A binder to this site on a ketosteroid isomerase-like protein has to cover exposed aliphatic and aromatic side chains while accommodating the aspartates and arginines of an adjacent helix. The binder here is a nanobody, numbered sequentially along its chain.

Target: MIGETTARGEPAERGPRGAGAGTLKELCASFVDGYRRRDPALLLGLYLDSARIVPAWNETHPVSPAEDIEDRMRLGLPMQFRVQDIFEDGARAHVRLAWSVEGTTTDGTDLEISGTASLECEKRDRRWYIASEWLRHEAPGLEG

Starting nanobody: EVQLVESGGGLVQAGGSLRLSCVASGIDSRLILMAWYRQPPGNERDWVATILVSITSYADSVKGRFTVSRDNAKNTLYLQMNSLEPEDTATYYCWDMLKGIWGQGTLVTVSS

Here is the predicted structure of the unmutated complex.
């Protein structure tokens, strides 16, 4: 059979994959900047094509980052992240972050919602990527 | 103009389960930041649960028993209520927090 496997036609598993990041610290900085700049293309470039975001109500049916990030951008209020801890072990890493959404809605409701997130990261081809993500809500916002 | 319609309420014995639905219709009816509230007879509305995209939170009194979820393809928010207690008796409302829109409510009665 034909012995040439990858040079002319790449497998589907090697299809579109974002640029990732050169270092884990760069990955974390780009993740934070993507939300600060409201740049979904930058954010999606940090994830593996196989990456999944795990919804709190159905841990067995993860969703794609593209869908979830699109919805986060539609909040109309800024969603911000801050890195809390980085735990690196070879080609794998776990990143913990805090997130918040603060502001006033169109109808005048003040929102202050916050929580934590976890990223499982993998190094592939000398680039770091997010492989999975979990988010948790800590408490409803307090108004005084 | 977005409209929210709750359903699935009814009479159930203590220890039972119900699933409430909140169907959104209209232009821009995506369910991004939603909440469930309940109003017990003769009392004010109390917060039950919030969903922000894929993130959920619950009042302490329902944590572990109630689960919020959504189905974007159906523009539907769900509240799965398990291990119901008589104190869960209330009219349940869904609320679109970004658009400031409430549903009409669905009555849940839990008998002992």
């Amino acid at each position: 059979m034909i012995g040439e496997t990858t040079a002319r036609g790449e497998p589907a598993e090697r299809g579109p994959r974002g640029a990732g990041a050169g270092t884990l610290k760069e990955l974390c900085a780009s993740f934070v900047d993507g939300y600060r700049r409201r740049d979904p293309a930058l954010l999606l470039g940090l994830y593996l094509d196989s990456a999944r975001i795990v919804p709190a109500w159905n841990e067995t049916h993860p969703v794609s980052p593209a869908e979830d990030i699109e919805d986060r951008m539609r909040l109309g209020l800024p969603m911000q992240f801050r890195v809390q801890d980085i735990f690196e072990d070879g080609a794998r890493a776990h990143v913990r972050l805090a997130w918040s959404v603060e502001g006033t809605t169109t109808d005048g409701t003040d929102l202050e919602i916050s929580g934590t997130a976890s990223l499982e990261c993998e190094k592939r081809d000398r680039r770091w990527y997010i492989a999975s993500e979990w988010l948790r809500h800590e408490a409803p916002g307090l108004e005084g | 103009e977005v409209q929210l319609v709750e359903s699935g309420g009814g009479l159930v014995q203590a220890g039972g389960s119900l699933r409430l639905s909140c169907v959104a219709s209209g232009i821009d009816s995506r369910l991004i930041l939603m909440a469930w509230y309940r109003q017990p007879p003769g009392n004010e509305r109390d917060w039950v649960a919030t969903i922000l995209v894929s993130i959920t939170s619950y009042a302490d009194s329902v944590k572990g028993r109630f689960t919020v979820s959504r189905d974007n393809a159906k523009n539907t928010l769900y509240l799965q209520m398990n291990s119901l207690e008589p104190e869960d008796t209330a009219t349940y409302y869904c609320w679109d927090m970004l658009k400031g829109i409430w549903g009409q409510g669905t009555l849940v009665t839990v008998s002992s």

All structures and outcomes come from a predictive model, and none has been measured. Each step mutates the parent, the best nanobody so far, which is replaced only after a predicted gain.

Step 1 introduces S54K in CDR2. The serine lies against target P55 and W57 and hydrogen-bonds to D68 and, backbone to backbone, to A56. The result is a large predicted loss, with no reliable placement of the binder. Lysine is probably too long for this position, despite the nearby carboxylate.

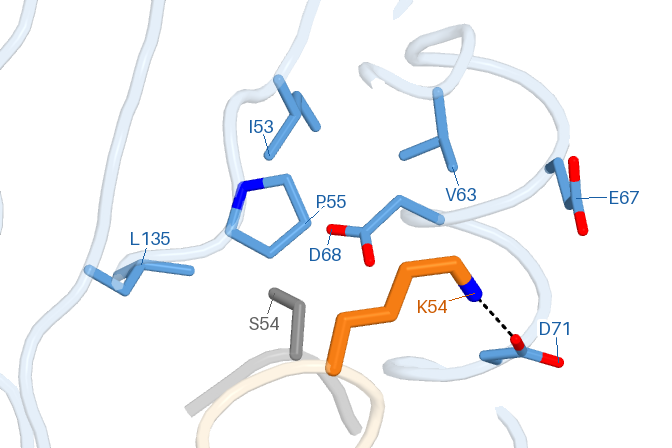
S54K near target P55 and D68, with the old side chain gray, the new one orange and target residues blue. The close-ups each come from a single predicted structure, whose polar contacts are dashed; the description keeps to bonds found in a majority of the models.

Step 2 combines L52F, S54T, I55V and L98T. In CDR2, L52 touches target L75 and W99, and I55 meets target W99, L135 and H137; L98, in CDR3, also reaches target L75. By the model, the variant is far less likely to bind. Its placement is uncertain, and reshaping several neighboring side chains may spoil their fit.

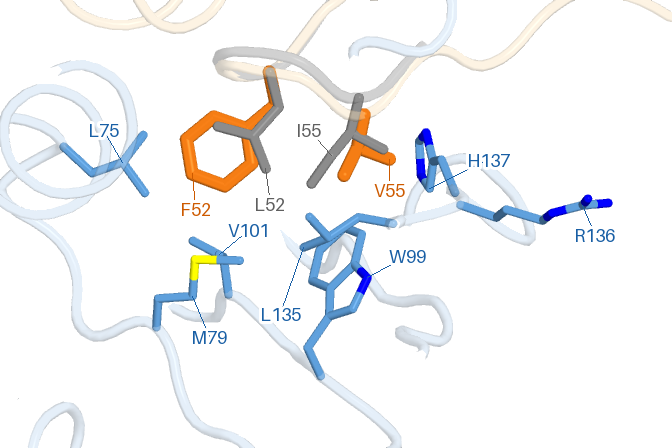
I55V and L52F, overlaid on the parent's pose, near target L75, W99 and L135.

Step 3 makes R30Y, L52S and I55D. Besides the two aliphatic CDR2 residues, it replaces a CDR1 arginine that forms a salt bridge with target D71 and lies beside R74. A large predicted loss follows, without a dependable complex. Serine and aspartate are plausibly poor partners for the nonpolar surface around target W99.

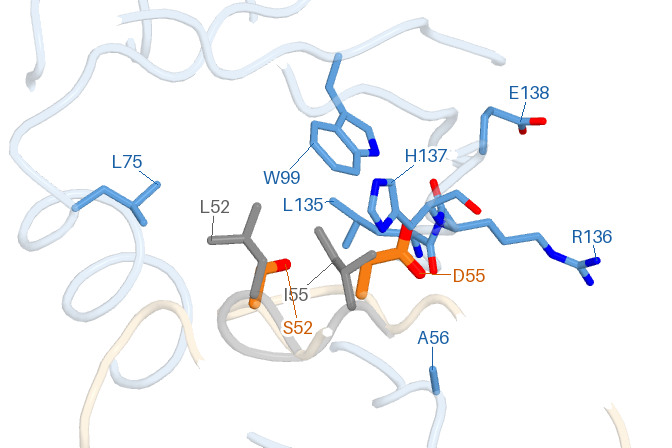
I55D and L52S, overlaid on the parent's pose, near target W99 and L135.

Step 4 comprises D28T, S29F and L33D in CDR1 and G100K in CDR3. L33 rests on target I113 and G100 grazes target D107, while the other two lack stable partners. Predicted binding becomes much less likely. No pose is trustworthy, though a carboxylate facing a hydrophobic strand could be costly.

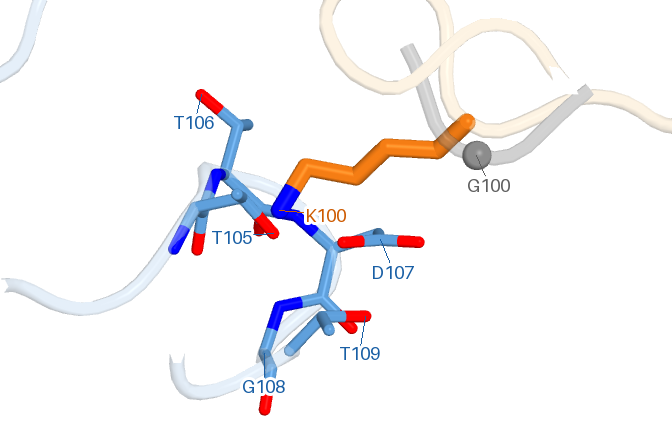
G100K, overlaid on the parent's pose, near target T106 and D107.

Step 5 tests R30K, S54G, I55L and M97P, altering the salt bridge position, two CDR2 contacts and a CDR3 methionine that skims target T105, D107 and L111. The model returns a large loss and cannot settle the complex. Glycine loosens a backbone and proline restricts it, so either might distort its loop.

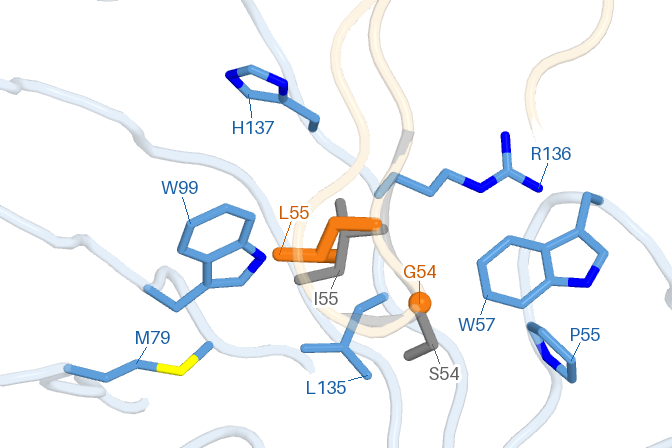
I55L and S54G, overlaid on the parent's pose, near target P55, W57 and W99.

Step 6 applies L33F, L52V and S54N to residues whose target partners include I113, W99 and D68, respectively. This variant is much less likely to bind, by the model. Its contacts are too uncertain to explain why.

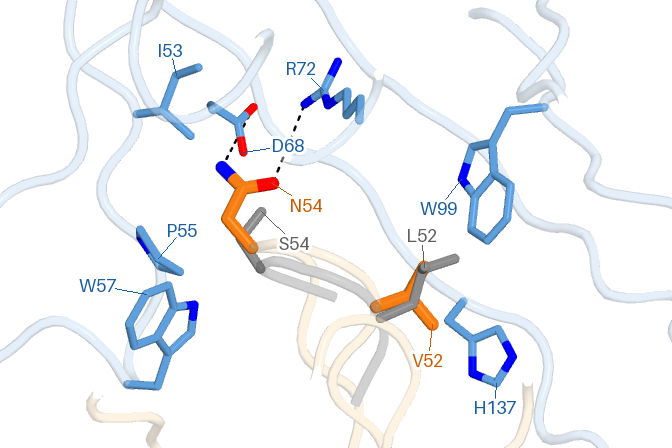
S54N and L52V near target D68, R72 and W99.

Step 7 is L52I alone, moving the branch point of the side chain that meets target L75 and W99. It gives a predicted gain and becomes the parent. The pose shifts, and I52 touches target L75, I113 and H137. Binder V53 reaches target L75, while binder L98 trades that contact for a backbone hydrogen bond to target T106. Binder N72 loses its hydrogen bond to target D71. The isomer may seat the loop better between helix and strand.

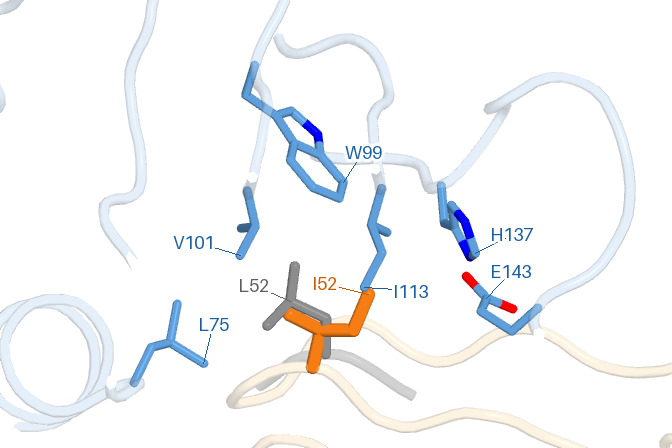
L52I near target L75, I113 and H137.

Step 8 joins R30K, I55M and T56I. R30 pairs with target D71, I55 lies on the patch around target W99, and T56 only brushes target P55, A56 and E59. The model finds binding more likely, and all three carry forward. In a shifted pose, K30 keeps the salt bridge, M55 spans target R72, M79, W99 and L135, and I56 meets target A56 and W57. Binder S57 loses a hydrogen bond to target H137. Broader nonpolar packing probably helps, although no mutation is isolated.

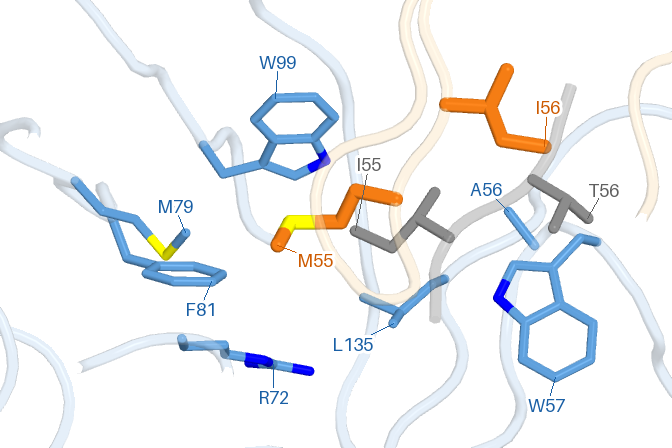
I55M and T56I near target A56, W57, M79 and W99.

Step 9 introduces L33I, T50S and L98F. L33 now contacts target L75 and L111, T50 contacts target I113, and L98 lightly touches target R74, L75 and T106. The predicted loss is large, leaving no credible pose. Trimming or rebranching side chains over the target's hydrophobic strand may weaken packing, or the phenylalanine may not fit.

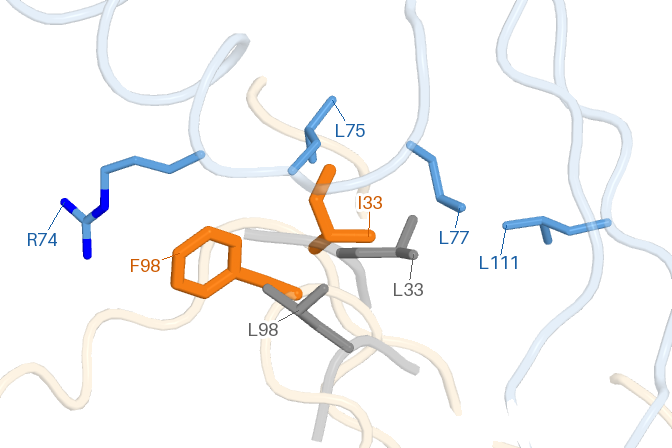
L33I and L98F near target R74, L75 and L111.

Step 10 makes I32N, I52R, S54Y and M55V. I32, in CDR1, sits on target D71 and L75, and I52 among target L75, W99, V101 and I113; S54 and M55 face target D68 and W99, respectively. Binding is far less likely, by the model, and the arrangement is unresolved. A charge in nonpolar surroundings and a ring in place of serine are both plausible causes.

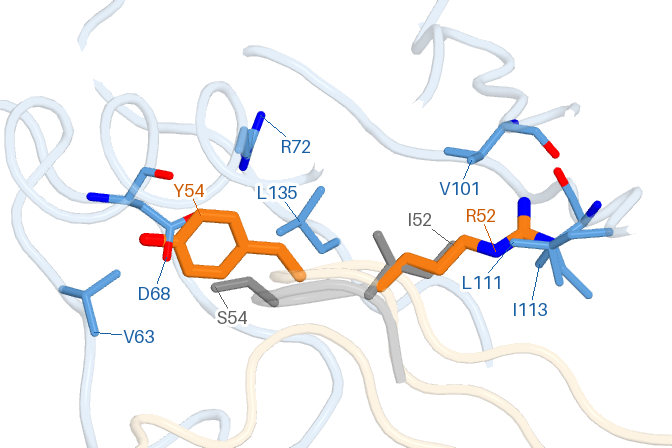
S54Y and I52R, overlaid on the parent's pose, near target D68, V101 and I113.

Step 11 changes one residue, with S54I removing the hydroxyl beside target D68. A large predicted loss results. I54 retains the backbone bond to target A56 and touches target I53, P55, V63, D68 and L135, but no longer hydrogen-bonds to D68. Binder L33 and I52 also lose target L111 and L75, respectively. The added packing apparently cannot repay the cost of covering a carboxylate without bonding to it.

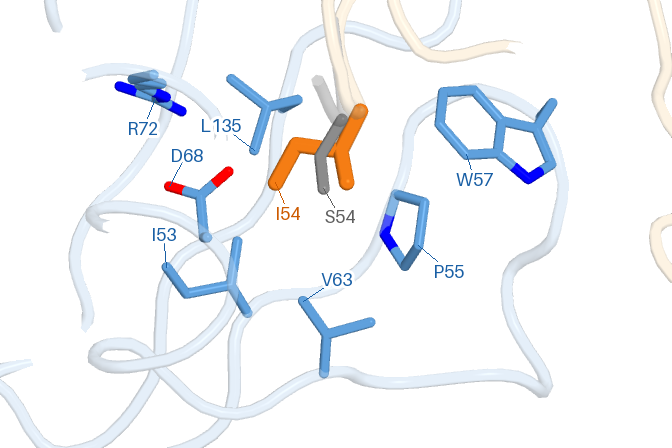
S54I near target I53, P55, V63 and D68.

Step 12 combines I32N, V53P, M55I and I56L. I32 and V53 lie on the target helix, V53 also makes a backbone hydrogen bond to target W57, and M55 and I56 each cover a target tryptophan. The model rates binding much less likely and offers no secure pose. Proline, lacking an amide hydrogen, could disrupt the loop's bonding, and asparagine may suit target L75 poorly.

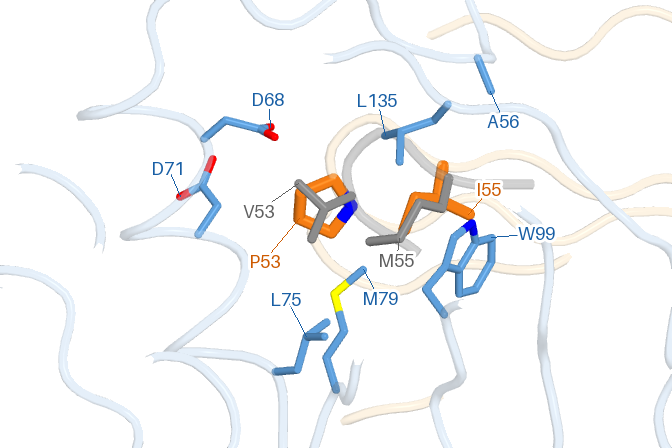
M55I and V53P near target D71, M79 and W99.

Step 13 tests L33Y, S54A, M55F and L98I. L33 and M55 occupy largely nonpolar sites, S54 bonds to target D68, and L98 makes only glancing contact. The outcome is a large predicted loss of uncertain geometry. Crowding by the rings or the missing serine hydroxyl could account for it.

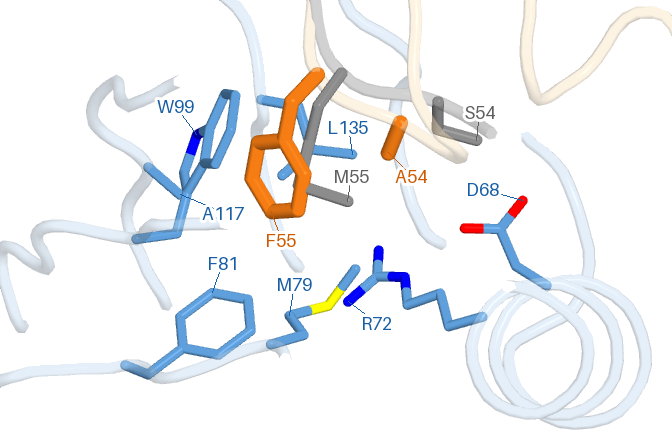
M55F and S54A, overlaid on the parent's pose, near target D68, M79 and W99.

Step 14 is T50Y, at a CDR2 threonine resting on target I113. The variant is more likely to bind, by the model, and is retained. Y50 covers both target L111 and I113, while binder L33 gives up target L111 and binder I32 gains target R74. The ring probably covers this hydrophobic strand more fully than threonine can.

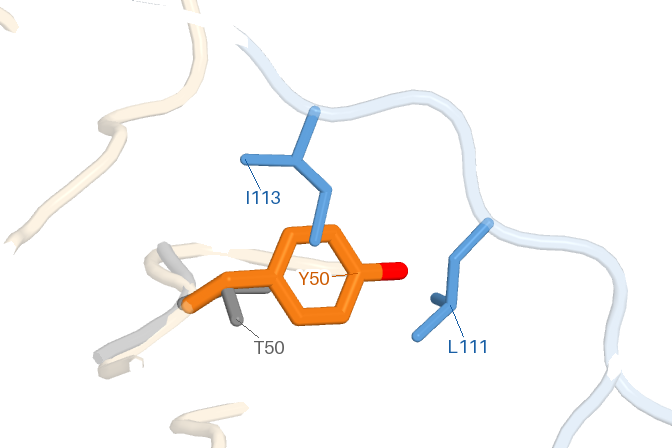
T50Y near target L111 and I113.

Step 15 comprises K30I, I52L, W95S and L98Q. K30 pairs with target D71 close to the like-charged R74, I52 occupies the nonpolar patch, W95 in CDR3 touches target T109, and L98 is scarcely engaged. Together they yield a predicted gain and form the new parent. Q98 hydrogen-bonds to the backbone of target R74 and G76 and lies against L75. L52 meets target L75 and M79, while I30 and S95 make little or no contact. Binder S54 adds a hydrogen bond to target R72, and binder M97 takes over target T109. The new polar bonds may outweigh the lost salt bridge, but individual contributions cannot be separated.

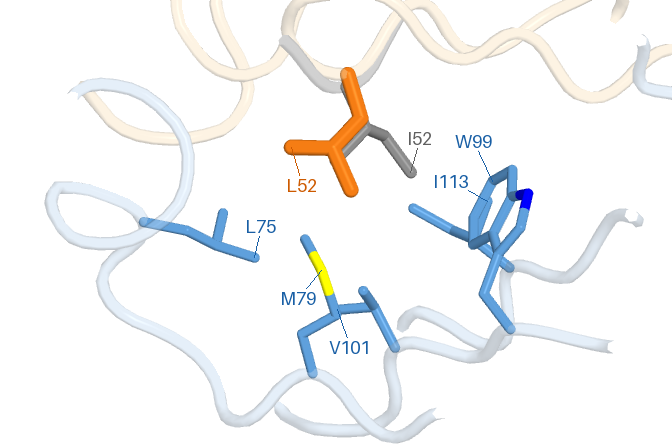
I52L near target L75, M79 and W99.

Step 16 introduces I32N, M97Y and Q98W. I32 lies along target D71, R74 and L75, M97 touches target T109, and Q98 bonds to the target backbone. The predicted likelihood of binding falls sharply, and no convincing complex emerges. Loss of the glutamine's bonds, added CDR3 bulk or poorer packing on the helix may be responsible.

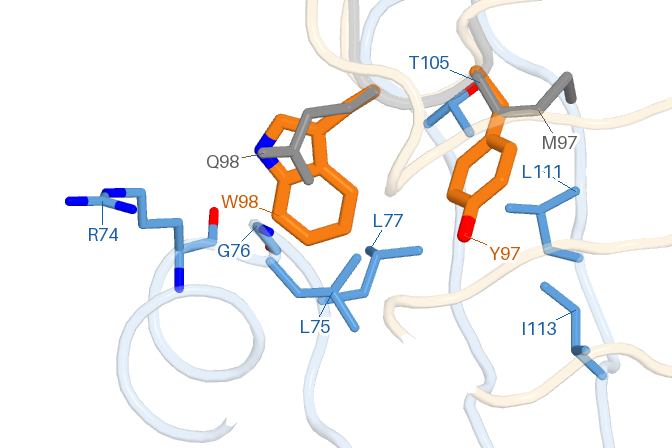
Q98W and M97Y, overlaid on the parent's pose, near target R74, L75 and G76.

The best design is that of step 15, which carries R30I, T50Y, I55M, T56I, W95S and L98Q, with position 52 restored to leucine. By the model, it is far more likely to bind than the starting nanobody.

Final nanobody: EVQLVESGGGLVQAGGSLRLSCVASGIDSILILMAWYRQPPGNERDWVAYILVSMISYADSVKGRFTVSRDNAKNTLYLQMNSLEPEDTATYYCSDMQKGIWGQGTLVTVSS

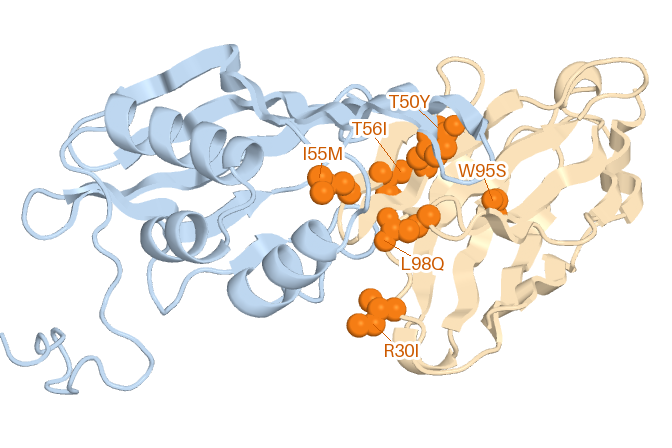
The final complex, with the target pale blue, the binder pale orange and side chains that differ from the start as orange spheres.

The predictions favor an interface centered on CDR2. Binder position 54 is best served by serine, small and able to hydrogen-bond to target D68 and R72; lysine and isoleucine each cause a large predicted loss alone. Around it, the model prefers largely nonpolar side chains: tyrosine at 50 over target L111 and I113, leucine or isoleucine at 52 against target L75, and valine at 53 on the helix. Flexible methionine at 55, isoleucine at 56 and a backbone-bonding glutamine at 98 are supported, though only in combinations. Binder I32 and L33 supply aliphatic packing, whereas the salt bridge from position 30 appears dispensable. The predictions argue against bulk at 54 and, less directly because those mutations came in groups, against polar or charged residues at 32, 33, 52 and 55 and proline at 53 or 97.